Researcher: The target is a RimJ/RimL family protein N-acetyltransferase from Micromonosporaceae.

Target sequence: MIELRRWVAADVPALVDAYADPVLRAGTRLHCTTPAEASAWIAMHDEGWAAGTRYGFAVVKDALVLGTVALKRPDPAGPRGEVGYWTVAAARGRGVAPRAVGLLTGWAFVEFPGLAAIDLFHRLGNPASCRVAVKSGYRYAETLPPEAPGRDGGHRHVRARGAAANPGQAVPAPGRVVL

Starting minibinder: MARARRRLERIRERLRREPLSPEARAAAERARRALIAEIMRDQMGSDSIRMEDGPDPETGRLSFVIRLDGPGYDRVA

A model of the two together, with the target as the first chain:
């Protein structure tokens, strides 16, 4: 059983434990390395829920926090959103992320009638996220240039309202796969 | 399915515009979530999707849980 629920203050230890993983830190901008940072991170999500700009969920299985999935809507009246996610090390390679992203996406299109499409971005050096996008029905849309010197580019994947099937889309190879 | 979406919109309008007692608001929110789950089950082809009340014990805010049950329901490629 997978659950998506709001983040709560009792989750602070799980957040700090998750961010002890350097792989997670390398893939995220905000780091919950102390209880105070984790509490602020939860407060940011509470503010996002209230403003309609970010809907962050804890991903829970067997009473364990395994990650997060969030819908970002910087314009709550606009037709586009963005999904972000991460999983703890123990949850990787077990289908948790694609199921959580799929469940969030299904909820989002029903919850927000004005939402027409959701984007998923990942760096070219993150083939695991590319697989998550494909498995959750996020079709490759474009390759993006680097935002800064010394950084790799990325993919934008998209899921449009009504695109429930996973058609087995061929994704352009991003070149050599790198961890 | 069109009927469920129309009912959902009517509940949303009530929640936005009508002065509701706390009891009536809670009942309308439960009905709204049940309709969302019904539409999700239909659109995603999964009978195991549920939405339930999930209070936030720290703040007392109303919250909810979206559940996908069981290994028998973990068959999506």
């Amino acid at each position: 059983m997978i659950e998506l629920r709001r983040w709560v203050a009792a989750d602070v230890p799980a957040l700090v434990d998750a961010y002890a993983d350097p792989v997670l830190r390398a893939g995220t901008r905000l780091h919950c390395t102390t209880p105070a940072e984790a509490s602020a991170w939860i407060a940011m999500h509470d503010e996002g829920w209230a403003a309609g700009t970010r809907y962050g969920f804890a991903v829970v299985k067997d009473a364990l926090v395994l990650g997060t999935v969030a819908l970002k809507r910087p314009d709550p009246a606009g037709p586009r959103g963005e999904v972000g996610y991460w999983t703890v090390a123990a949850a990787r390679g077990r289908g948790v992320a694609p199921r959580a992203v799929g469940l969030l996406t299904g909820w989002a299109f029903v919850e927000f009638p004005g939402l027409a499409a959701i984007d998923l971005f990942h760096r070219l050096g993150n083939p695991a996220s590319c697989r998550v996008a494909v498995k959750s029905g996020y079709r490759y849309a474009e390759t993006l240039p680097p935002e800064a010197p010394g950084r790799d580019g990325g993919h934008r994947h998209v899921r449009a309202r009504g695109a429930a099937a996973n058609p087995g889309q061929a994704v352009p190879a991003p070149g050599r796969v790198v961890l | 399915m069109a009927r469920a979406r129309r009912r959902l919109e009517r509940i949303r309008e009530r929640l936005r515009r009508e002065p509701l007692s706390p009891e009536a608001r809670a009942a309308a929110e439960r009905a709204r979530r049940a309709l969302i789950a019904e539409i999700m089950r239909d659109q995603m082809g999964s009978d195991s999707i549920r939405m339930e009340d999930g209070p936030d014990p720290e703040t007392g805010r109303l919250s909810f849980v979206i559940r996908l049950d069981g290994p028998g329901y973990d068959r999506v490629a």

Modeller: None of these binders has been made or assayed; structures and binding effects alike are predictions.

Researcher: Suppose the binder takes p.Glu9Ala. Is that an upgrade for binding?

Modeller: No, it is predicted to be a wash. Neither glutamate nor alanine at this first-helix position keeps in contact with the target. The starting binder remains the parent sequence.

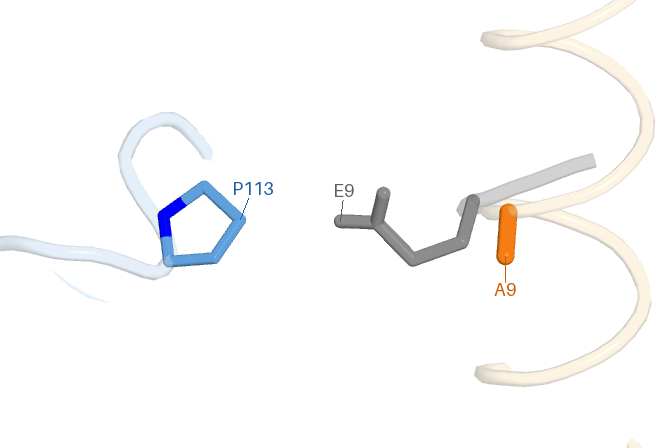
The p.Glu9Ala edit, with the old side chain gray, the new one orange and target Pro113 blue. Throughout, dashed lines are the polar contacts of just the one model drawn; some don't hold up in repeat predictions, and the text doesn't count them.

Researcher: Can I order p.Leu68Ile without worrying about losing binding?

Modeller: Yes, predicted binding improves. Both residues hydrogen-bond from the binder's second strand to target Ile2, backbone to backbone, but isoleucine also rests against target Leu103. That added nonpolar contact may be what helps in this background. This design becomes the parent sequence.

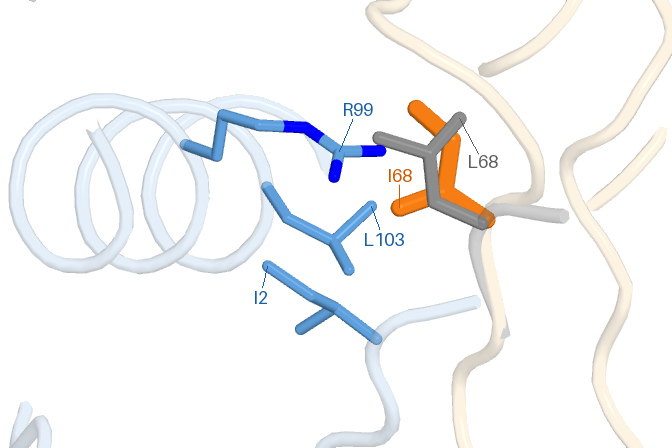
The p.Leu68Ile edit with target Ile2, Arg99 and Leu103.

Researcher: After p.Glu9Gln + p.Arg32Leu + p.Phe64Met, does binding go down?

Modeller: Yes, predicted binding falls sharply, and the pose shifts. Leucine in the second helix loses the salt bridge to target Glu111. Methionine in the second strand still meets target Trp49, Phe57 and Trp107, but without an aromatic ring. Position 9 stays uninvolved. Either loss could matter.

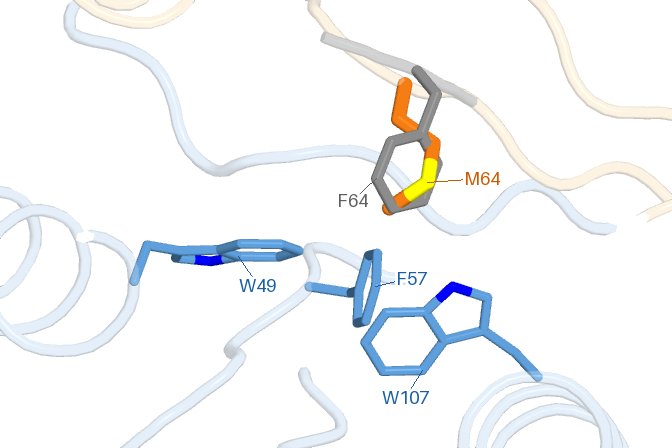
The p.Phe64Met edit with target Trp49, Phe57 and Trp107.

Researcher: Would swapping in p.Ile49Met be an upgrade?

Modeller: No, a large predicted downgrade. Isoleucine in this binder loop sits against target Leu103, which the more flexible methionine only grazes.

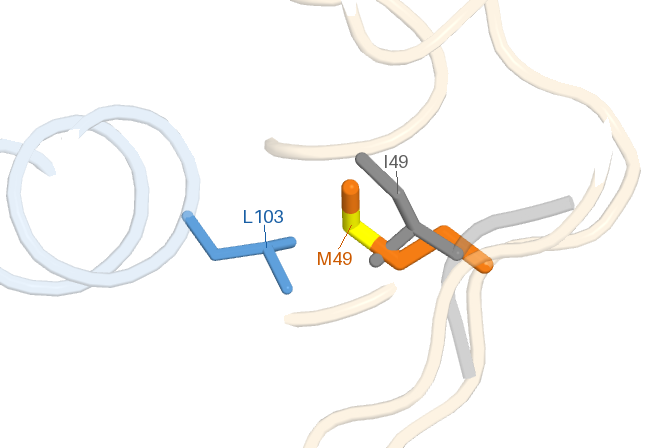
The p.Ile49Met edit with target Leu103.

Researcher: Can I use p.Ile49Phe without losing binding?

Modeller: No, binding is expected to drop steeply. Phenylalanine does contact target Leu103, as isoleucine does, so contact alone cannot explain it. Isoleucine's compact, branched shape may fit better than either replacement.

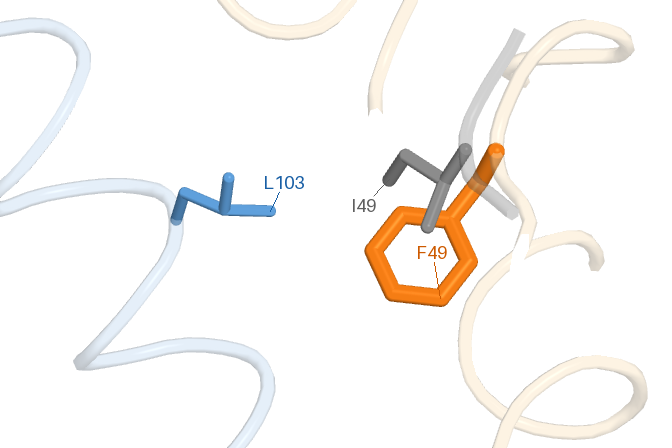
The p.Ile49Phe edit with target Leu103.

Researcher: Does binding fall with p.Arg12Gln + p.Arg32Lys + p.Gly54Ile?

Modeller: No, predicted binding rises instead. In the first helix, arginine hydrogen-bonds to the backbone of target Val110 and Glu111 and leans on Pro113; glutamine concentrates on Glu111, bonding to both backbone and side chain. Binder Lys32 keeps the salt bridge to that glutamate, and Ile54, in the first strand, brushes target Arg5. No edit can take sole credit, and all three enter the parent sequence.

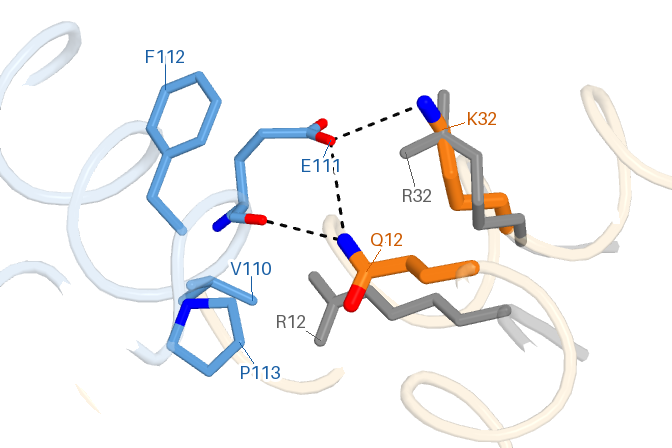
The p.Arg12Gln + p.Arg32Lys edits with target Val110, Glu111, Phe112 and Pro113.

Researcher: Suppose we add p.Gln43Met. An upgrade?

Modeller: No, a wash in the prediction. Glutamine in the second helix skims target Val110, while methionine settles against Gly106 and Val110. The extra contact brings no evident benefit, so the edit is left out.

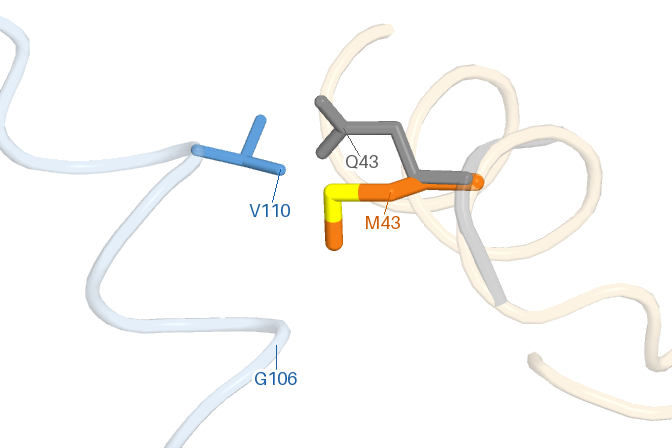
The p.Gln43Met edit with target Gly106 and Val110.

Researcher: Can I safely order p.Ser46Val + p.Ile68Leu + p.Gly70Pro?

Modeller: Yes, binding is expected to hold steady. In the binder's loops, position 46 stays off the target, and proline rests on target Met1, where glycine only grazes Met1 and Arg99. Leucine keeps the backbone bond and here reaches target Leu103 too, so that contact is not unique to isoleucine. The parent sequence stands.

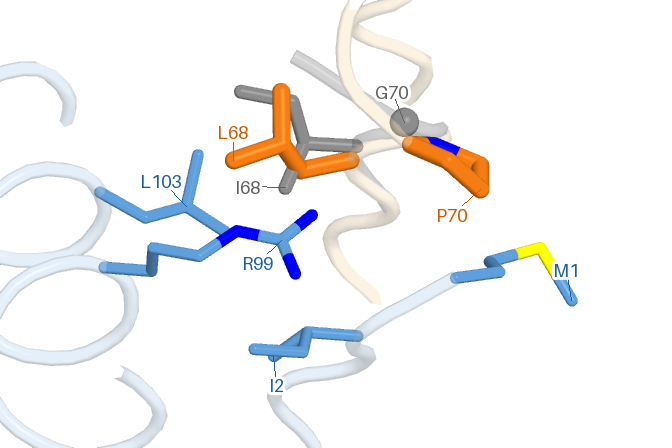
The p.Ile68Leu + p.Gly70Pro edits with target Met1, Ile2, Arg99 and Leu103.

Researcher: Does p.Arg50Thr bring binding down?

Modeller: No, modelled binding stays level. Neither side chain at this first-strand position steadily engages the target. Binder Met44 gains contact with target Leu103, but the edit is not kept.

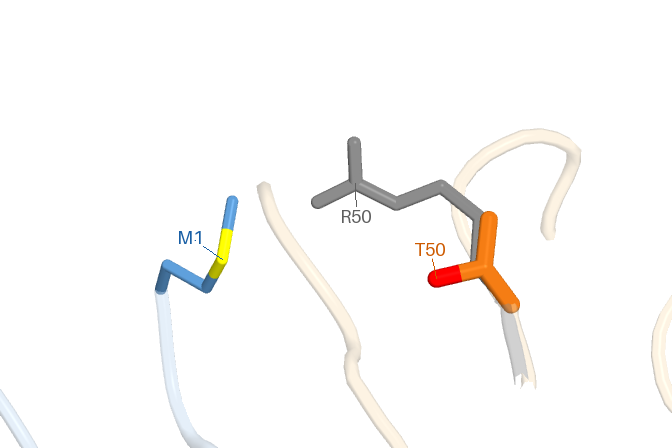
The p.Arg50Thr edit with target Met1.

Researcher: Would p.Arg3Glu + p.Asp47Pro + p.Ile68Leu be a step up?

Modeller: No, predicted binding is much the same. Binder positions 3, in the first helix, and 47, in a loop, have no lasting target contact before or after. Leucine again preserves the contacts with target Ile2 and Leu103. Nothing carries forward.

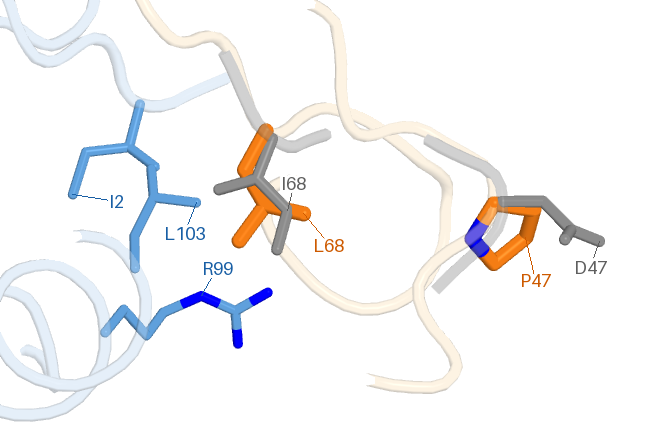
The p.Ile68Leu + p.Asp47Pro edits with target Ile2, Arg99 and Leu103.

Researcher: Can I order p.Gln12Ile + p.Arg50Gln + p.Phe64His and keep binding?

Modeller: No, computed binding drops heavily. Isoleucine cannot make glutamine's hydrogen bonds to target Glu111. The smaller, more polar histidine keeps target Trp49 but loses Phe57 and Trp107. Position 50 remains out of contact, while binder Ile49 leaves target Leu103. These losses come together, so their shares are unknown.

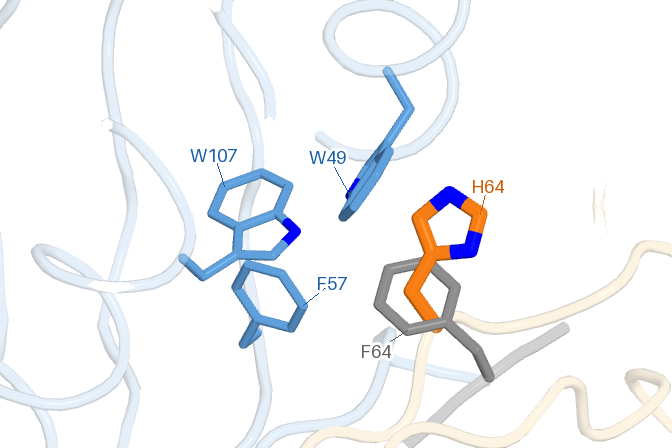
The p.Phe64His edit with target Trp49, Phe57 and Trp107.

Researcher: After p.Gln43Asp, is binding lower?

Modeller: No, it is predicted to stay level. Aspartate, like glutamine, hardly reaches target Val110. With methionine also tolerated, this looks like a permissive edge position. The parent sequence is unchanged.

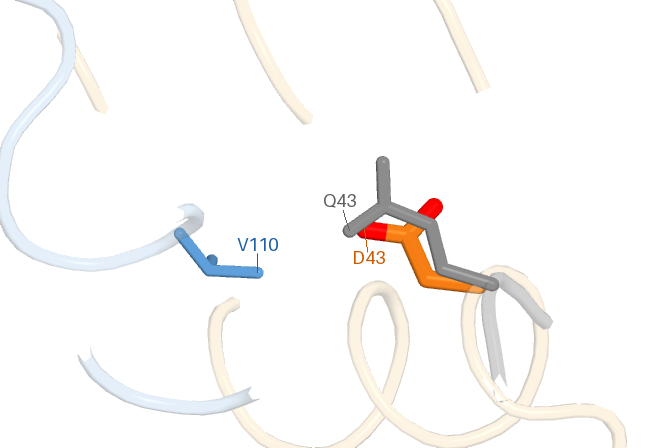
The p.Gln43Asp edit with target Val110.

Researcher: Suppose p.Phe64Gln goes in alone. Is that an upgrade?

Modeller: No, a major predicted downgrade. Phenylalanine nestles against target Trp49, Phe57 and Trp107, whereas glutamine makes only glancing contacts there. A polar amide is probably a poor substitute for a nonpolar ring among those aromatics.

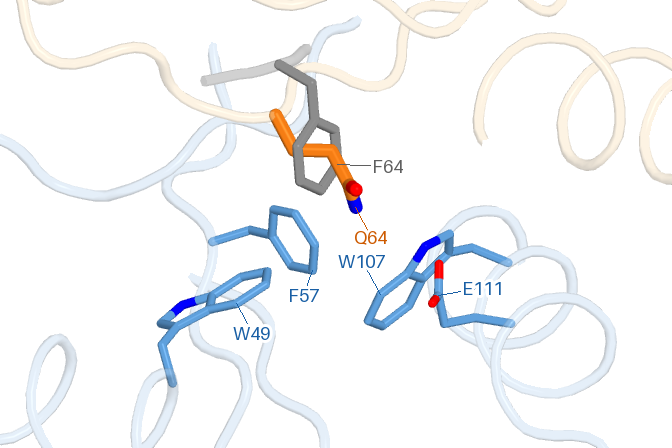
The p.Phe64Gln edit with target Trp49, Phe57, Trp107 and Glu111.

Researcher: Is p.Ile36Lys + p.Phe64Tyr + p.Tyr73Asp safe for binding?

Modeller: No, expected binding is far weaker. Lysine in the second helix retains contact with target Val110 and forms a salt bridge to Glu111, but binder Lys32 loses its own bridge and Gln12 its bond to that residue's backbone. Binder Tyr64 contacts and hydrogen-bonds to target Trp107, yet gives up Trp49 and Phe57. In the loop, binder Tyr73 lies against target Arg99 and Gly102, while aspartate merely brushes Arg99. The new polar bonds apparently cannot repay the combined losses.

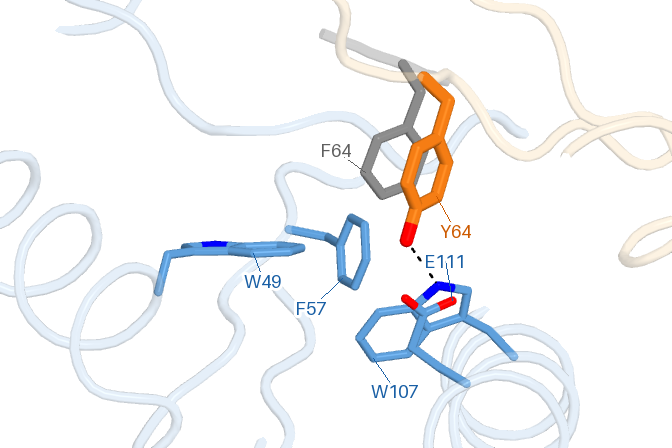
The p.Phe64Tyr edit with target Trp49, Phe57, Trp107 and Glu111.

Researcher: Does binding go down with p.Arg67Asn?

Modeller: Yes, predicted binding goes down. This second-strand arginine lies along target Met1 and Glu3 and forms a salt bridge with Glu3. Asparagine only skims target Met1 and Ile2, probably lacking both the reach and the charge.

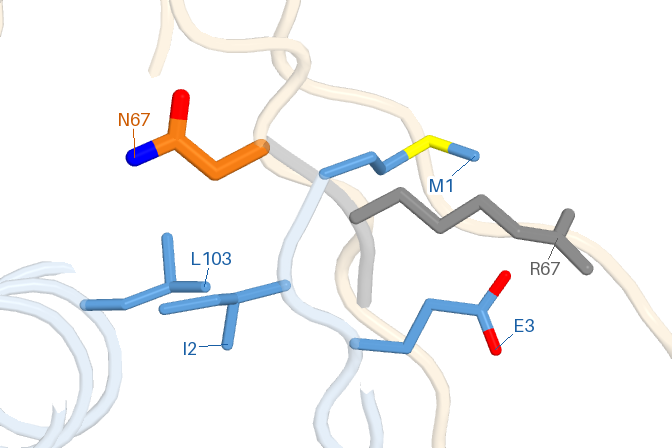
The p.Arg67Asn edit with target Met1, Ile2, Glu3 and Leu103.

Researcher: Would p.Asp56Gln + p.Ser63Glu + p.Arg67Tyr be an improvement?

Modeller: No, a large modelled downgrade. Position 56, in the first strand, grazes target Val8 either way. Glutamate in the second strand turns serine's faint contact with target Arg6 into a salt bridge. Tyrosine still covers target Met1 and Glu3 but loses the bridge to Glu3. That fits a need for positive charge there, though the other edits may contribute.

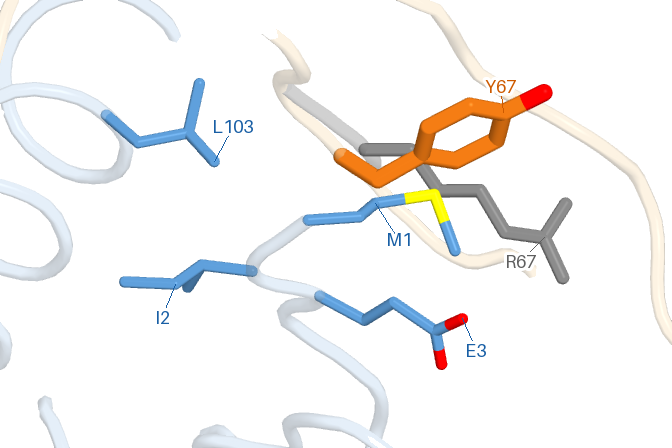
The p.Arg67Tyr edit with target Met1, Ile2, Glu3 and Leu103.

Researcher: Can I order p.Ile36Asn + p.Met44Glu + p.Arg67Gln without risking binding?

Modeller: No, predicted binding drops greatly, and this design cannot be placed reliably on the target, so its contacts are unknown. In the parent sequence, Ile36 rests on target Val110 and Glu111, second-helix Met44 skims target Gly102, Leu103 and Gly106, and Arg67 pairs with target Glu3. Making that helix face polar while removing the arginine's charge plausibly harms both patches.

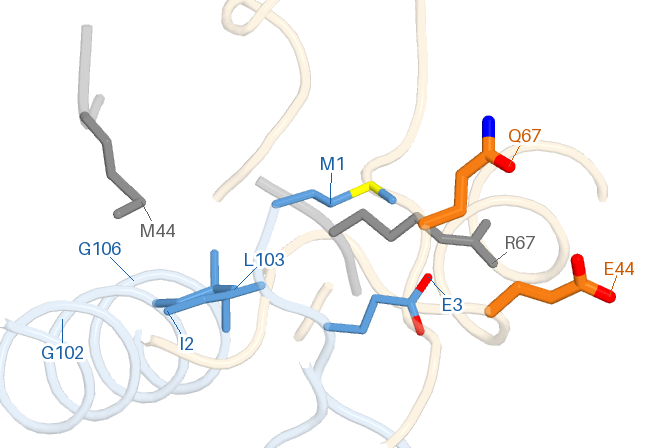
The p.Met44Glu + p.Arg67Gln edits laid onto the parent sequence's pose, with target Met1, Ile2, Glu3, Gly102, Leu103 and Gly106.

Researcher: After p.Arg75Lys, does binding decline?

Modeller: No, computed binding stays level. Neither residue in this binder loop holds a target contact, and the edit is not retained.

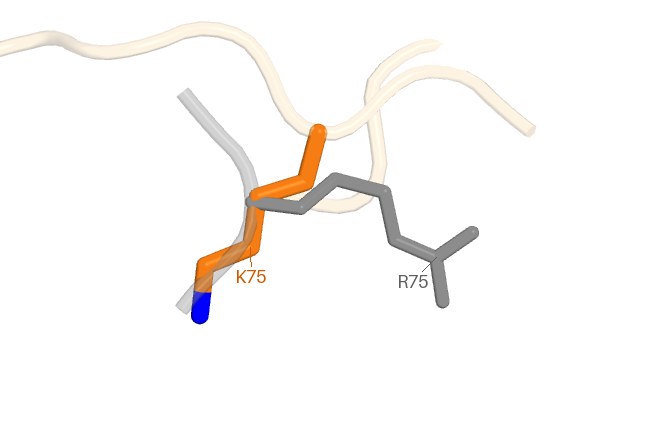
The p.Arg75Lys edit, with no target residue near enough to draw.

Researcher: Which design is best overall?

Modeller: The one carrying p.Arg12Gln + p.Arg32Lys + p.Gly54Ile + p.Leu68Ile. It is predicted to bind better than the starting binder, with a confidently modelled interface.

Its sequence: MARARRRLERIQERLRREPLSPEARAAAERAKRALIAEIMRDQMGSDSIRMEDIPDPETGRLSFVIRIDGPGYDRVA

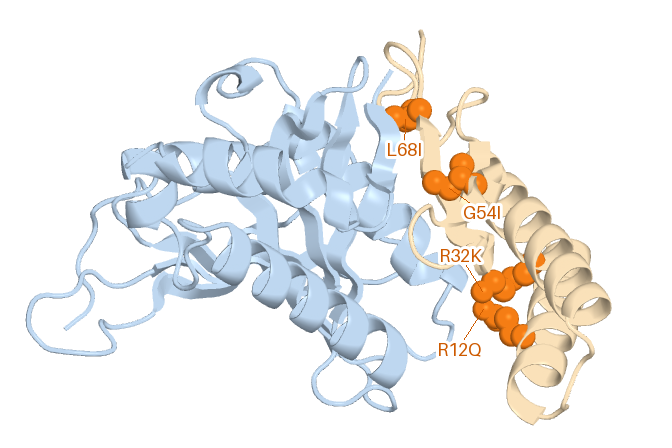
The final complex, target pale blue and binder pale orange, with side chains that differ from the start as orange spheres.

Researcher: What does this target want from a binder?

Modeller: The predictions favor a binder strand whose Ile66 and Ile68 pair with the backbone of target Leu4 and Ile2 while covering Leu103; leucine also serves at 68 in some combinations. Along that strand, they favor Phe64 against the target's aromatic cluster and a long, positive Arg67 beside target Glu3. They also favor branched Ile49 against target Leu103.

In the best design, nonpolar binder Ile36, Ile39 and Met40 cover target Val110, binder Gln12 and Lys32 offer hydrogen bonds and positive charge to target Glu111, and binder Tyr73 meets target Arg99 and Gly102, though none is varied alone.

The predictions argue against replacing binder Phe64 with polar residues, exchanging Ile49 for longer or bulkier ones, or neutralizing Arg67. Edits at binder positions 9, 43, 50 and 75 change little on their own, and an extra contact is no guarantee of better predicted binding.